# Fitting a helical minibinder to a Bacillaceae thioredoxin family protein

A tyrosine sits on a helix near the end of this target, a thioredoxin family protein from Bacillaceae. It belongs to a largely helical site that mixes small hydrophobic residues with charged ones.

Target sequence: MIELQPKQWTEFTKQHGVHYVYFYTPLCGTCQLATKMLKVVGEALDVNIFSCNLNFIPEKARQYEIESVPCLTIWRDGTIIEKIYAFHSVQHLYEIIKRYE

Starting minibinder, 84 residues: DEIREYAREIRRYLKEFKDEFDDVVILELEFLFEFLRKHSDDPDDYRELLRFLRRLERRKDEEEVFEELIELLRRLARRIRRRR

Structure prediction before any mutation:
Amino acid sequence: MIELQPKQWTEFTKQHGVHYVYFYTPLCGTCQLATKMLKVVGEALDVNIFSCNLNFIPEKARQYEIESVPCLTIWRDGTIIEKIYAFHSVQHLYEIIKRYE
Amino acid sequence: DEIREYAREIRRYLKEFKDEFDDVVILELEFLFEFLRKHSDDPDDYRELLRFLRRLERRKDEEEVFEELIELLRRLARRIRRRR
């Protein structure tokens, strides 16, 4: 899983294709499990899932209307096409991401 | 057949471990088993998971177990992709 630094955001939004960004904060108790679940999914599908600590870029939470963490976002050509707040299981997340692979 | 026998043993271990390991380890194991059921027809893949489960009876740090399962998943997923 690759952490997006604030400096990298502009270049990230210029990328073509489908990308995955997981928003979290360090004080979010449920984010520890969510992070591990997404690590499993990323390995199973051989995809990079980017992570973003909202404490360092809180303006992105407002800009992209991220209502809570953990939040998995799916991007196509620089825009969010799906937001997932419910991390029911590893299999559930796997099925969601597999749809785009 | 071999896969059926290995799957039976894997299910036994998952049932035994359900209350002994953190939820993330169990979720990861259940995912990996289902992943094999959907994507593999090779008994060797199941035997490798079963061998891993048998070693877990010695109990390890759960963070180490999680990371070892990640490596096992990576290895098996790559092997399965190469067959396709």
């Amino acid at each position: 899983m690759i952490e997006l630094q604030p400096k990298q955001w502009t270049e990230f939004t210029k990328q073509h294709g489908v990308h995955y960004v997981y928003f979290y904060t360090p004080l979010c108790g449920t984010c520890q499990l969510a992070t591990k679940m997404l690590k499993v999914v990323g390995e199973a599908l051989d995809v990079n899932i980017f992570s973003c600590n909202l404490n360092f870029i809180p303006e992105k939470a407002r800009q992209y209307e991220i209502e809570s963490v953990p939040c998995l976002t799916i991007w196509r050509d620089g825009t969010i096409i799906e937001k997932i707040y419910a991390f029911h299981s590893v299999q559930h997340l796997y099925e969601i991401i597999k749809r785009y692979e | 057949d071999e896969i059926r026998e290995y799957a039976r043993e894997i299910r036994r271990y998952l049932k035994e471990f359900k209350d002994e390991f953190d939820d993330v380890v169990i979720l990861e194991l259940e995912f990996l088993f289902e992943f094999l059921r959907k994507h593999s027809d090779d008994p060797d893949d199941y035997r490798e998971l079963l061998r891993f489960l048998r070693r877990l009876e010695r109990r390890k740090d759960e963070e180490e177990v999680f990371e070892e399962l990640i490596e096992l998943l990576r290895r098996l997923a790559r092997r399965i992709r190469r067959r396709r």

All structures and binding effects described here were computed, and none should be taken as a laboratory result.

At the start, the binder's helix 2 laid F31 against the target's V40, A44, V90, Q91 and Y94. Helix 4 ran F66, I70 and L73 along the target helix spanning K36 to A44. A script chose the edits, applying each set to the best design so far.

## Variant 1: F35M and L73R

With F35M and L73R, the modelled interface deteriorated sharply. Binder F35 had rested on target Y94, and L73 on V40, E43 and A44, but the variant could not be placed reliably. A long, charged arginine may fit poorly beside valine and alanine, though this pair alone could not assign blame.

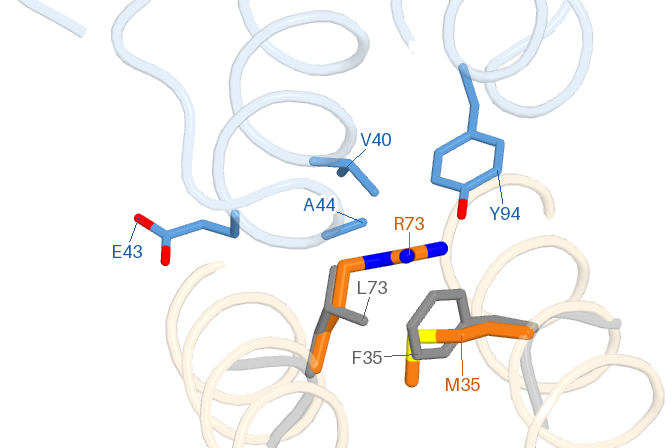
L73R and F35M laid onto the earlier pose near target V40, E43, A44 and Y94, with old side chains gray, new ones orange and target residues blue. Only one of the repeated predictions is pictured each time, with dashes for its possible hydrogen bonds; some don't hold up in repeat predictions, and the text doesn't count them.

## Variant 2: R74W and R81K

R74W with R81K was far inferior by the score. The binder adopted a different pose, in which W74 lay against target K39, V40 and E43. K81 left its predecessor's contact with D46 and took over the salt bridge that R74 had made to E43. Accommodating the bulky tryptophan may have driven the rearrangement.

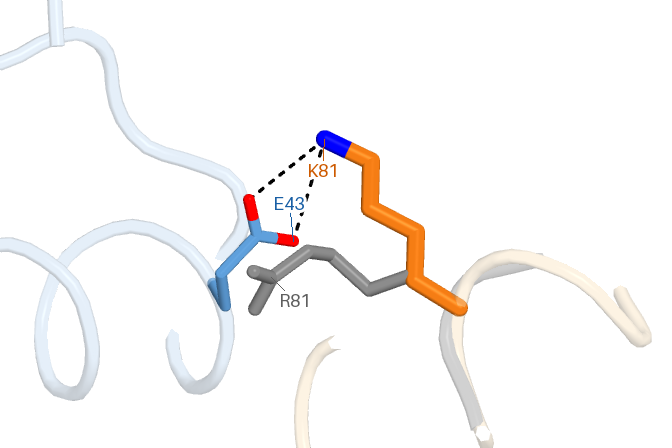
R81K beside target E43, with the old binder laid onto the new pose.

## Variant 3: E34D and K38E

E34D and K38E were predicted to be tolerated, with no real gain, and were not kept. Binder position 34 only grazed target Q91 either way. Reversing the charge at 38 traded a salt bridge with target E95 for one with K98, so this edge of the site appeared to offer a partner for either sign.

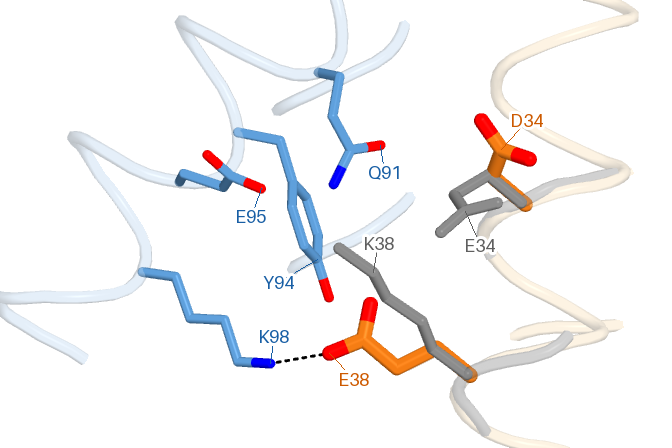
K38E and E34D near target Q91, Y94, E95 and K98.

## Variant 4: F31Y and K38G

The F31Y and K38G variant was expected to be a much weaker binder. No dependable pose emerged. Tyrosine added a hydroxyl to the binder ring lying among target V40, A44 and V90, where it might lack a partner. Glycine removed the side chain that paired with E95 and could also have loosened helix 2.

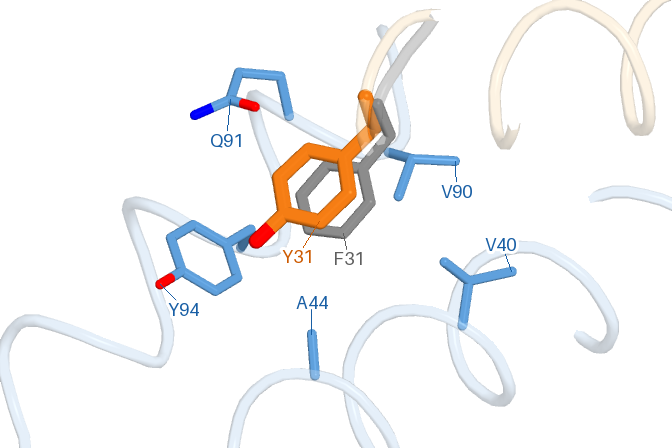
F31Y laid onto the earlier pose among target V40, A44, V90, Q91 and Y94.

## Variant 5: K38H and I70R

Combining K38H with I70R was predicted to be highly damaging. The binder's position became uncertain. I70 had covered target K39, V40 and E43, and arginine there would bring a charge close to both the valine and the lysine. Since position 38 had accepted a charge reversal, I70R seemed the likelier cause.

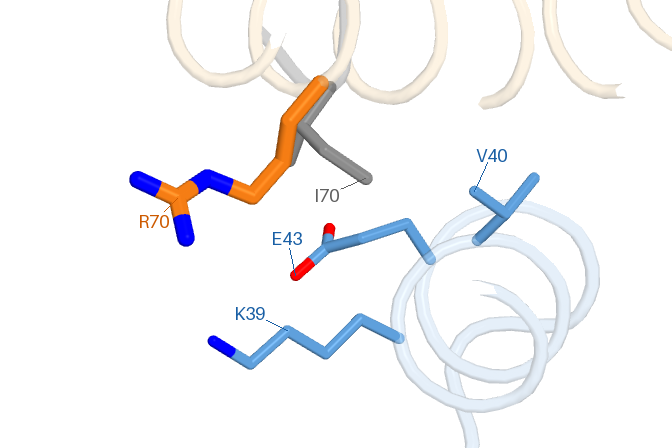
I70R laid onto the earlier pose beside target K39, V40 and E43.

## Variant 6: E28R and R81Q

E28R and R81Q were expected to hurt badly. Binder R28 kept the contact with target V40 and added a salt bridge to E43, while Q81 exchanged D46 for a hydrogen bond to K98. However, the pose shifted, separating binder V24 from L33, H39 from Y94 and E63 from K36. The new polar links, including binder D23 to K36, apparently did not compensate.

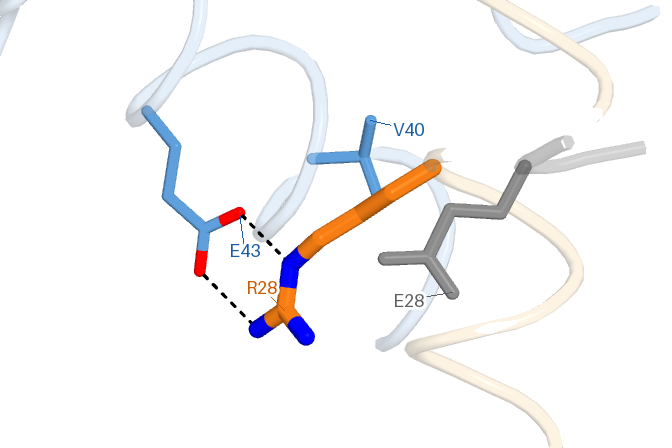
E28R beside target V40 and E43.

## Variant 7: F31E and R81K

The modelled interface deteriorated severely with F31E and R81K. No convincing arrangement of the complex was found. Glutamate replaced the binder's broad aromatic contact with a charge facing target V40, A44 and V90. That seems more disruptive than exchanging one basic residue for another near D46, although neither edit was tested alone.

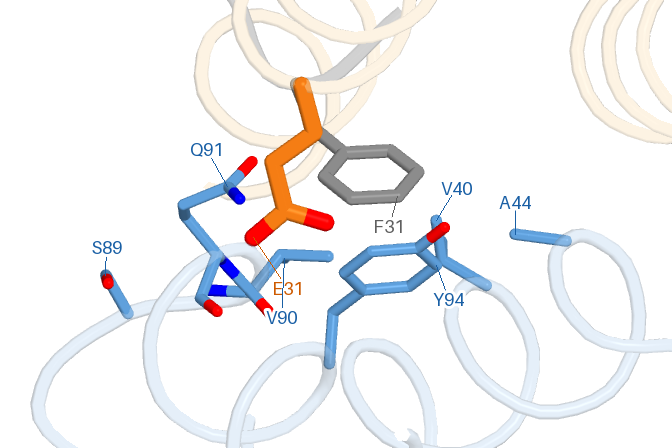
F31E laid onto the earlier pose near target V40, A44, S89, V90, Q91 and Y94.

## Variant 8: E63M

On its own, E63M was predicted to do heavy damage. Binder E63 had formed a salt bridge with target K36, whereas methionine merely brushed the lysine. Binder F66 also lost contact with K39. The charge pair may have helped hold this end of helix 4 in place.

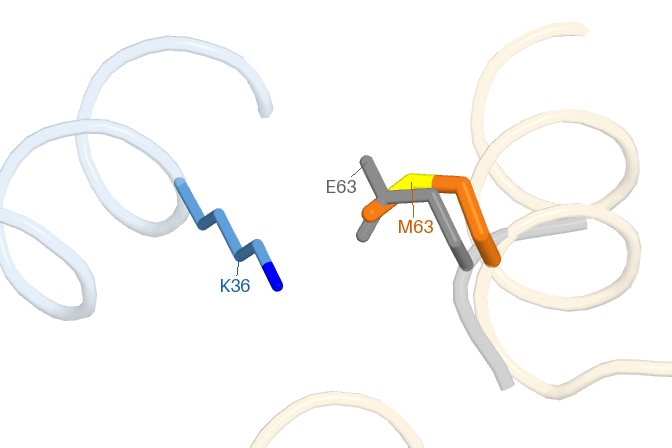
E63M beside target K36.

## Variant 9: H39Y and F66E

By the score, H39Y with F66E was greatly inferior. The model could not settle on a pose. Binder H39 had hydrogen-bonded to target Y94, and F66 had lain across K36, K39 and V40. Glutamate might seem a good match for two lysines, but it could not reproduce a ring's coverage of their hydrocarbon stems.

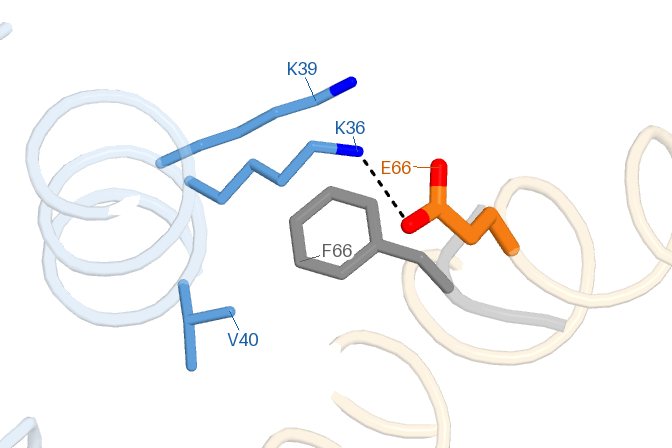
F66E near target K36, K39 and V40.

## Variant 10: I70L

With I70L, the modelled interface improved, making this the best design so far. Leucine touched the same target residues, K39, V40 and E43. Farther along the binder, R74 now packed against E43, and R81 hydrogen-bonded to the backbone of A44. Moving the side chain's branch point outward probably let helix 4 sit more comfortably.

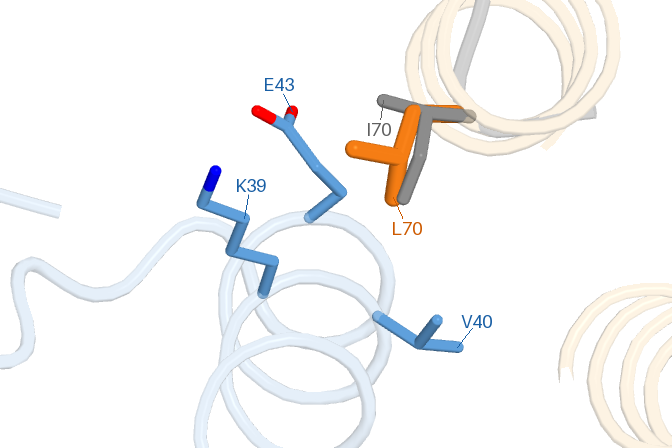
I70L against target K39, V40 and E43.

## Variant 11: F66Q

F66Q was expected to give a far weaker binder. Glutamine hydrogen-bonded to target K36 but gave up the ring's packing on K36, K39 and V40, and binder E63 lost its salt bridge to K36. This single edit suggested that position 66 needed hydrophobic bulk, consistent with variant 9.

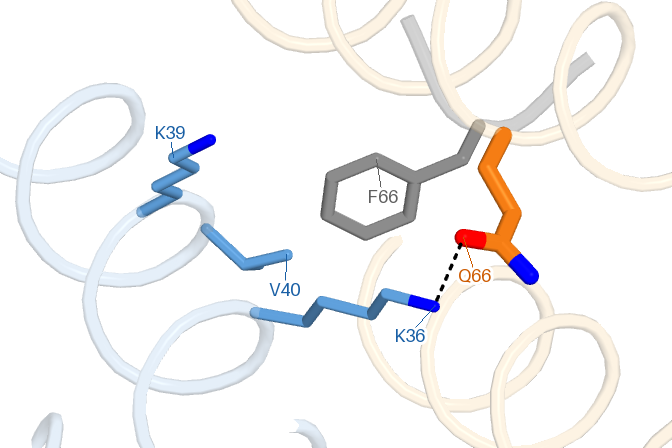
F66Q near target K36, K39 and V40.

## Variant 12: E34T and L73I

E34T and L73I were predicted to be advantageous, and both joined I70L in the best design so far. Binder T34 still only skimmed target Q91. I73 kept E43 and A44 but no longer reached V40. These contacts did not explain the gain or show which edit supplied it.

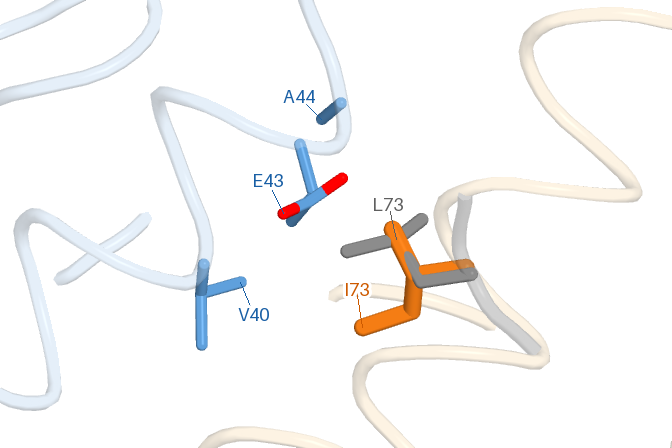
L73I near target V40, E43 and A44.

## Variant 13: T34Q and H39I

T34Q together with H39I was expected to hurt considerably. Binder T34 had only faintly touched target Q91, as H39 by now did Y94 and K98, and neither replacement held a lasting contact. Binder V24 lost K36, while F35 gained A44, I73 regained V40 and R78 paired with D46. The size of the drop was not evident from these changes.

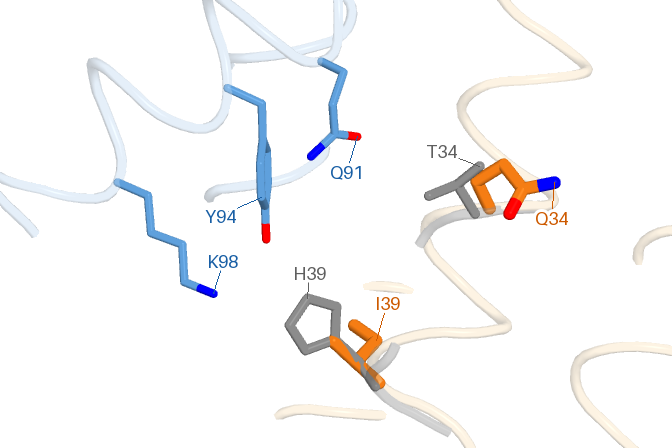
H39I and T34Q near target Q91, Y94 and K98.

## Variant 14: E28Q and F31K

E28Q and F31K were predicted to be severely damaging. The variant had no trustworthy pose. Binder E28 had touched target V40, and glutamine was similar in size. Lysine at 31 was the more drastic change, and, as with tyrosine and glutamate, added polarity probably suited that hydrophobic patch poorly.

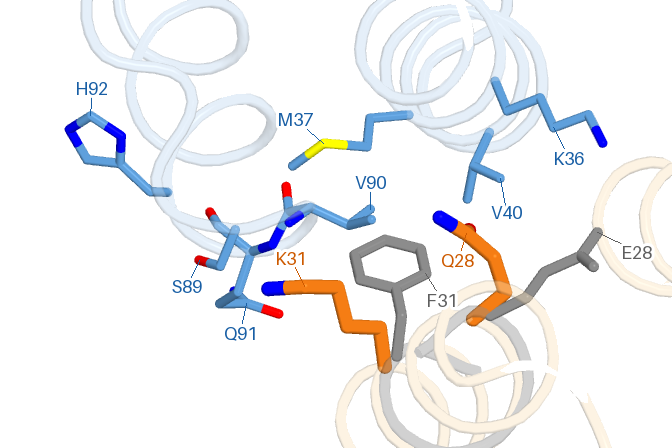
F31K and E28Q laid onto the earlier pose near target K36, M37, V40, S89, V90, Q91 and H92.

## Variant 15: V24Q and R74Q

V24Q with R74Q was inferior by the score. Binder position 24 swapped packing on target L33 and K36 for a hydrogen bond to the H88 backbone. Q74 touched V40 and E43 without the former salt bridge. In the shifted pose, binder E28 moved from V40 to the backbone of V90 and Q91, while F31 lost V40 and A44. That lost packing may have outweighed the new hydrogen bonds.

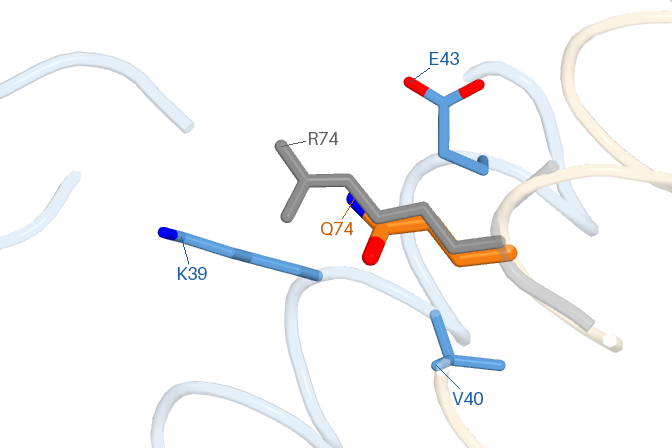
R74Q near target K39, V40 and E43, with the old binder laid onto the new pose.

## Variant 16: L27E and E28S

L27E and E28S were expected to help, and both were carried into the best design so far. Binder L27 had made no consistent contact, but E27 packed against target S89 and V90 and hydrogen-bonded to the V90 backbone. The smaller S28 only grazed V40 and V90, perhaps making room for its neighbour. Binder I73 regained V40, although F66 lost K39 and R74 lost its salt bridge to E43.

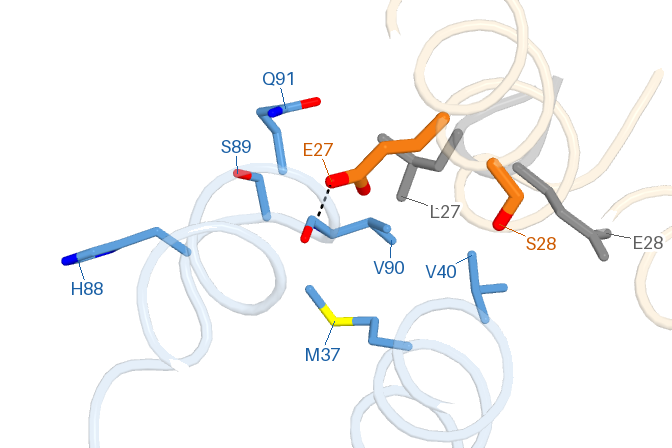
L27E and E28S near target M37, V40, H88, S89, V90 and Q91.

## Variant 17: S28Q

S28Q made the modelled interface deteriorate. Glutamine packed on target V40 and binder F66 recovered K39, but E27 lost its packing on S89 and V90, and V24 lost K36. This supported the idea that a small residue at 28 let E27 settle against the target.

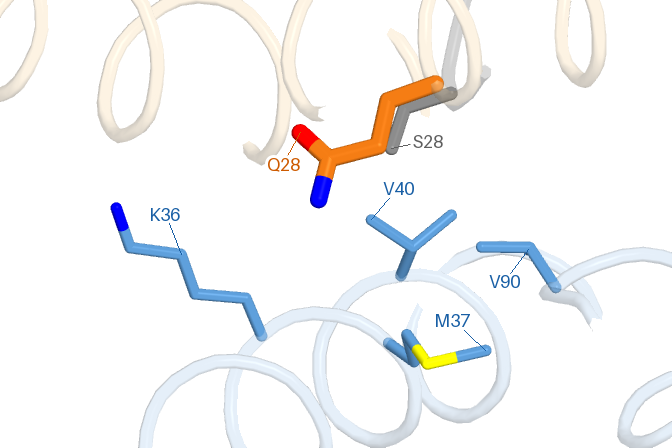
S28Q near target K36, M37, V40 and V90.

## Variant 18: F35M

F35M alone was predicted to make little difference and was not adopted. Binder M35 did not maintain the phenylalanine's contact with target Y94, while R74 recovered its salt bridge to E43. Although the background had changed, this tolerance pointed to L73R as the main problem in variant 1.

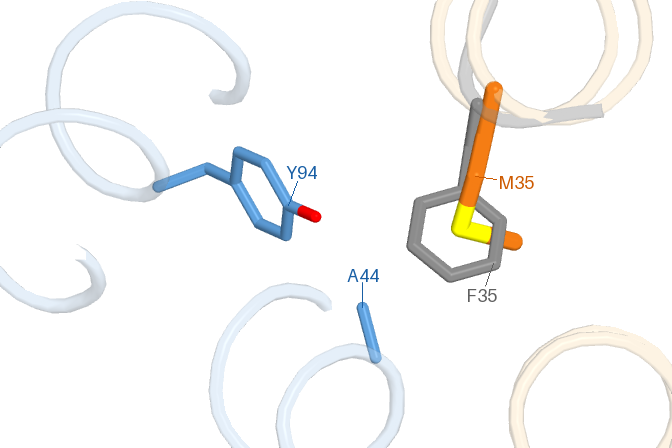
F35M near target A44 and Y94.

## What this target wants from a binder

The best design overall was variant 16, carrying L27E, E28S, E34T, I70L and L73I. Its interface was confidently modelled and far superior to the start by the score.

Final sequence: DEIREYAREIRRYLKEFKDEFDDVVIESLEFLFTFLRKHSDDPDDYRELLRFLRRLERRKDEEEVFEELLELIRRLARRIRRRR

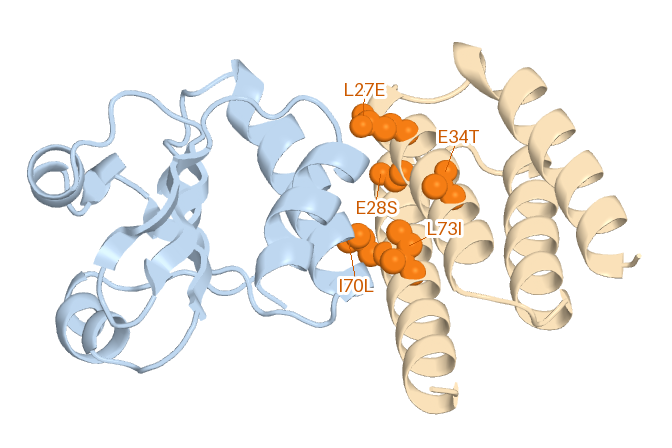
The final complex, with the target pale blue, the binder pale orange and side chains that differ from the start shown as orange spheres.

The predictions favored hydrophobic coverage of target V40 and its surroundings. On the binder, that meant phenylalanine at 31 reaching across to V90 and Y94, phenylalanine at 66 over K36 and V40, leucine at 70 and isoleucine at 73. V24 on target L33 and K36, and A77 on A44, extended the contact. Every variant that put a polar or charged group at 31, 66, 70 or 73 fared much worse, though only F66Q was tested alone.

Around that core, the predictions favored glutamate at binder position 27 to meet the V90 backbone, with a small neighbour at 28. They also favored keeping E63, although its salt bridge was not among the final contacts. Binder R74 ended up resting on target E43 and R78 paired with D46, while positions 35 and 38 allowed some substitution. The main thing to avoid was trading core packing or the established pose for an extra hydrogen bond or salt bridge.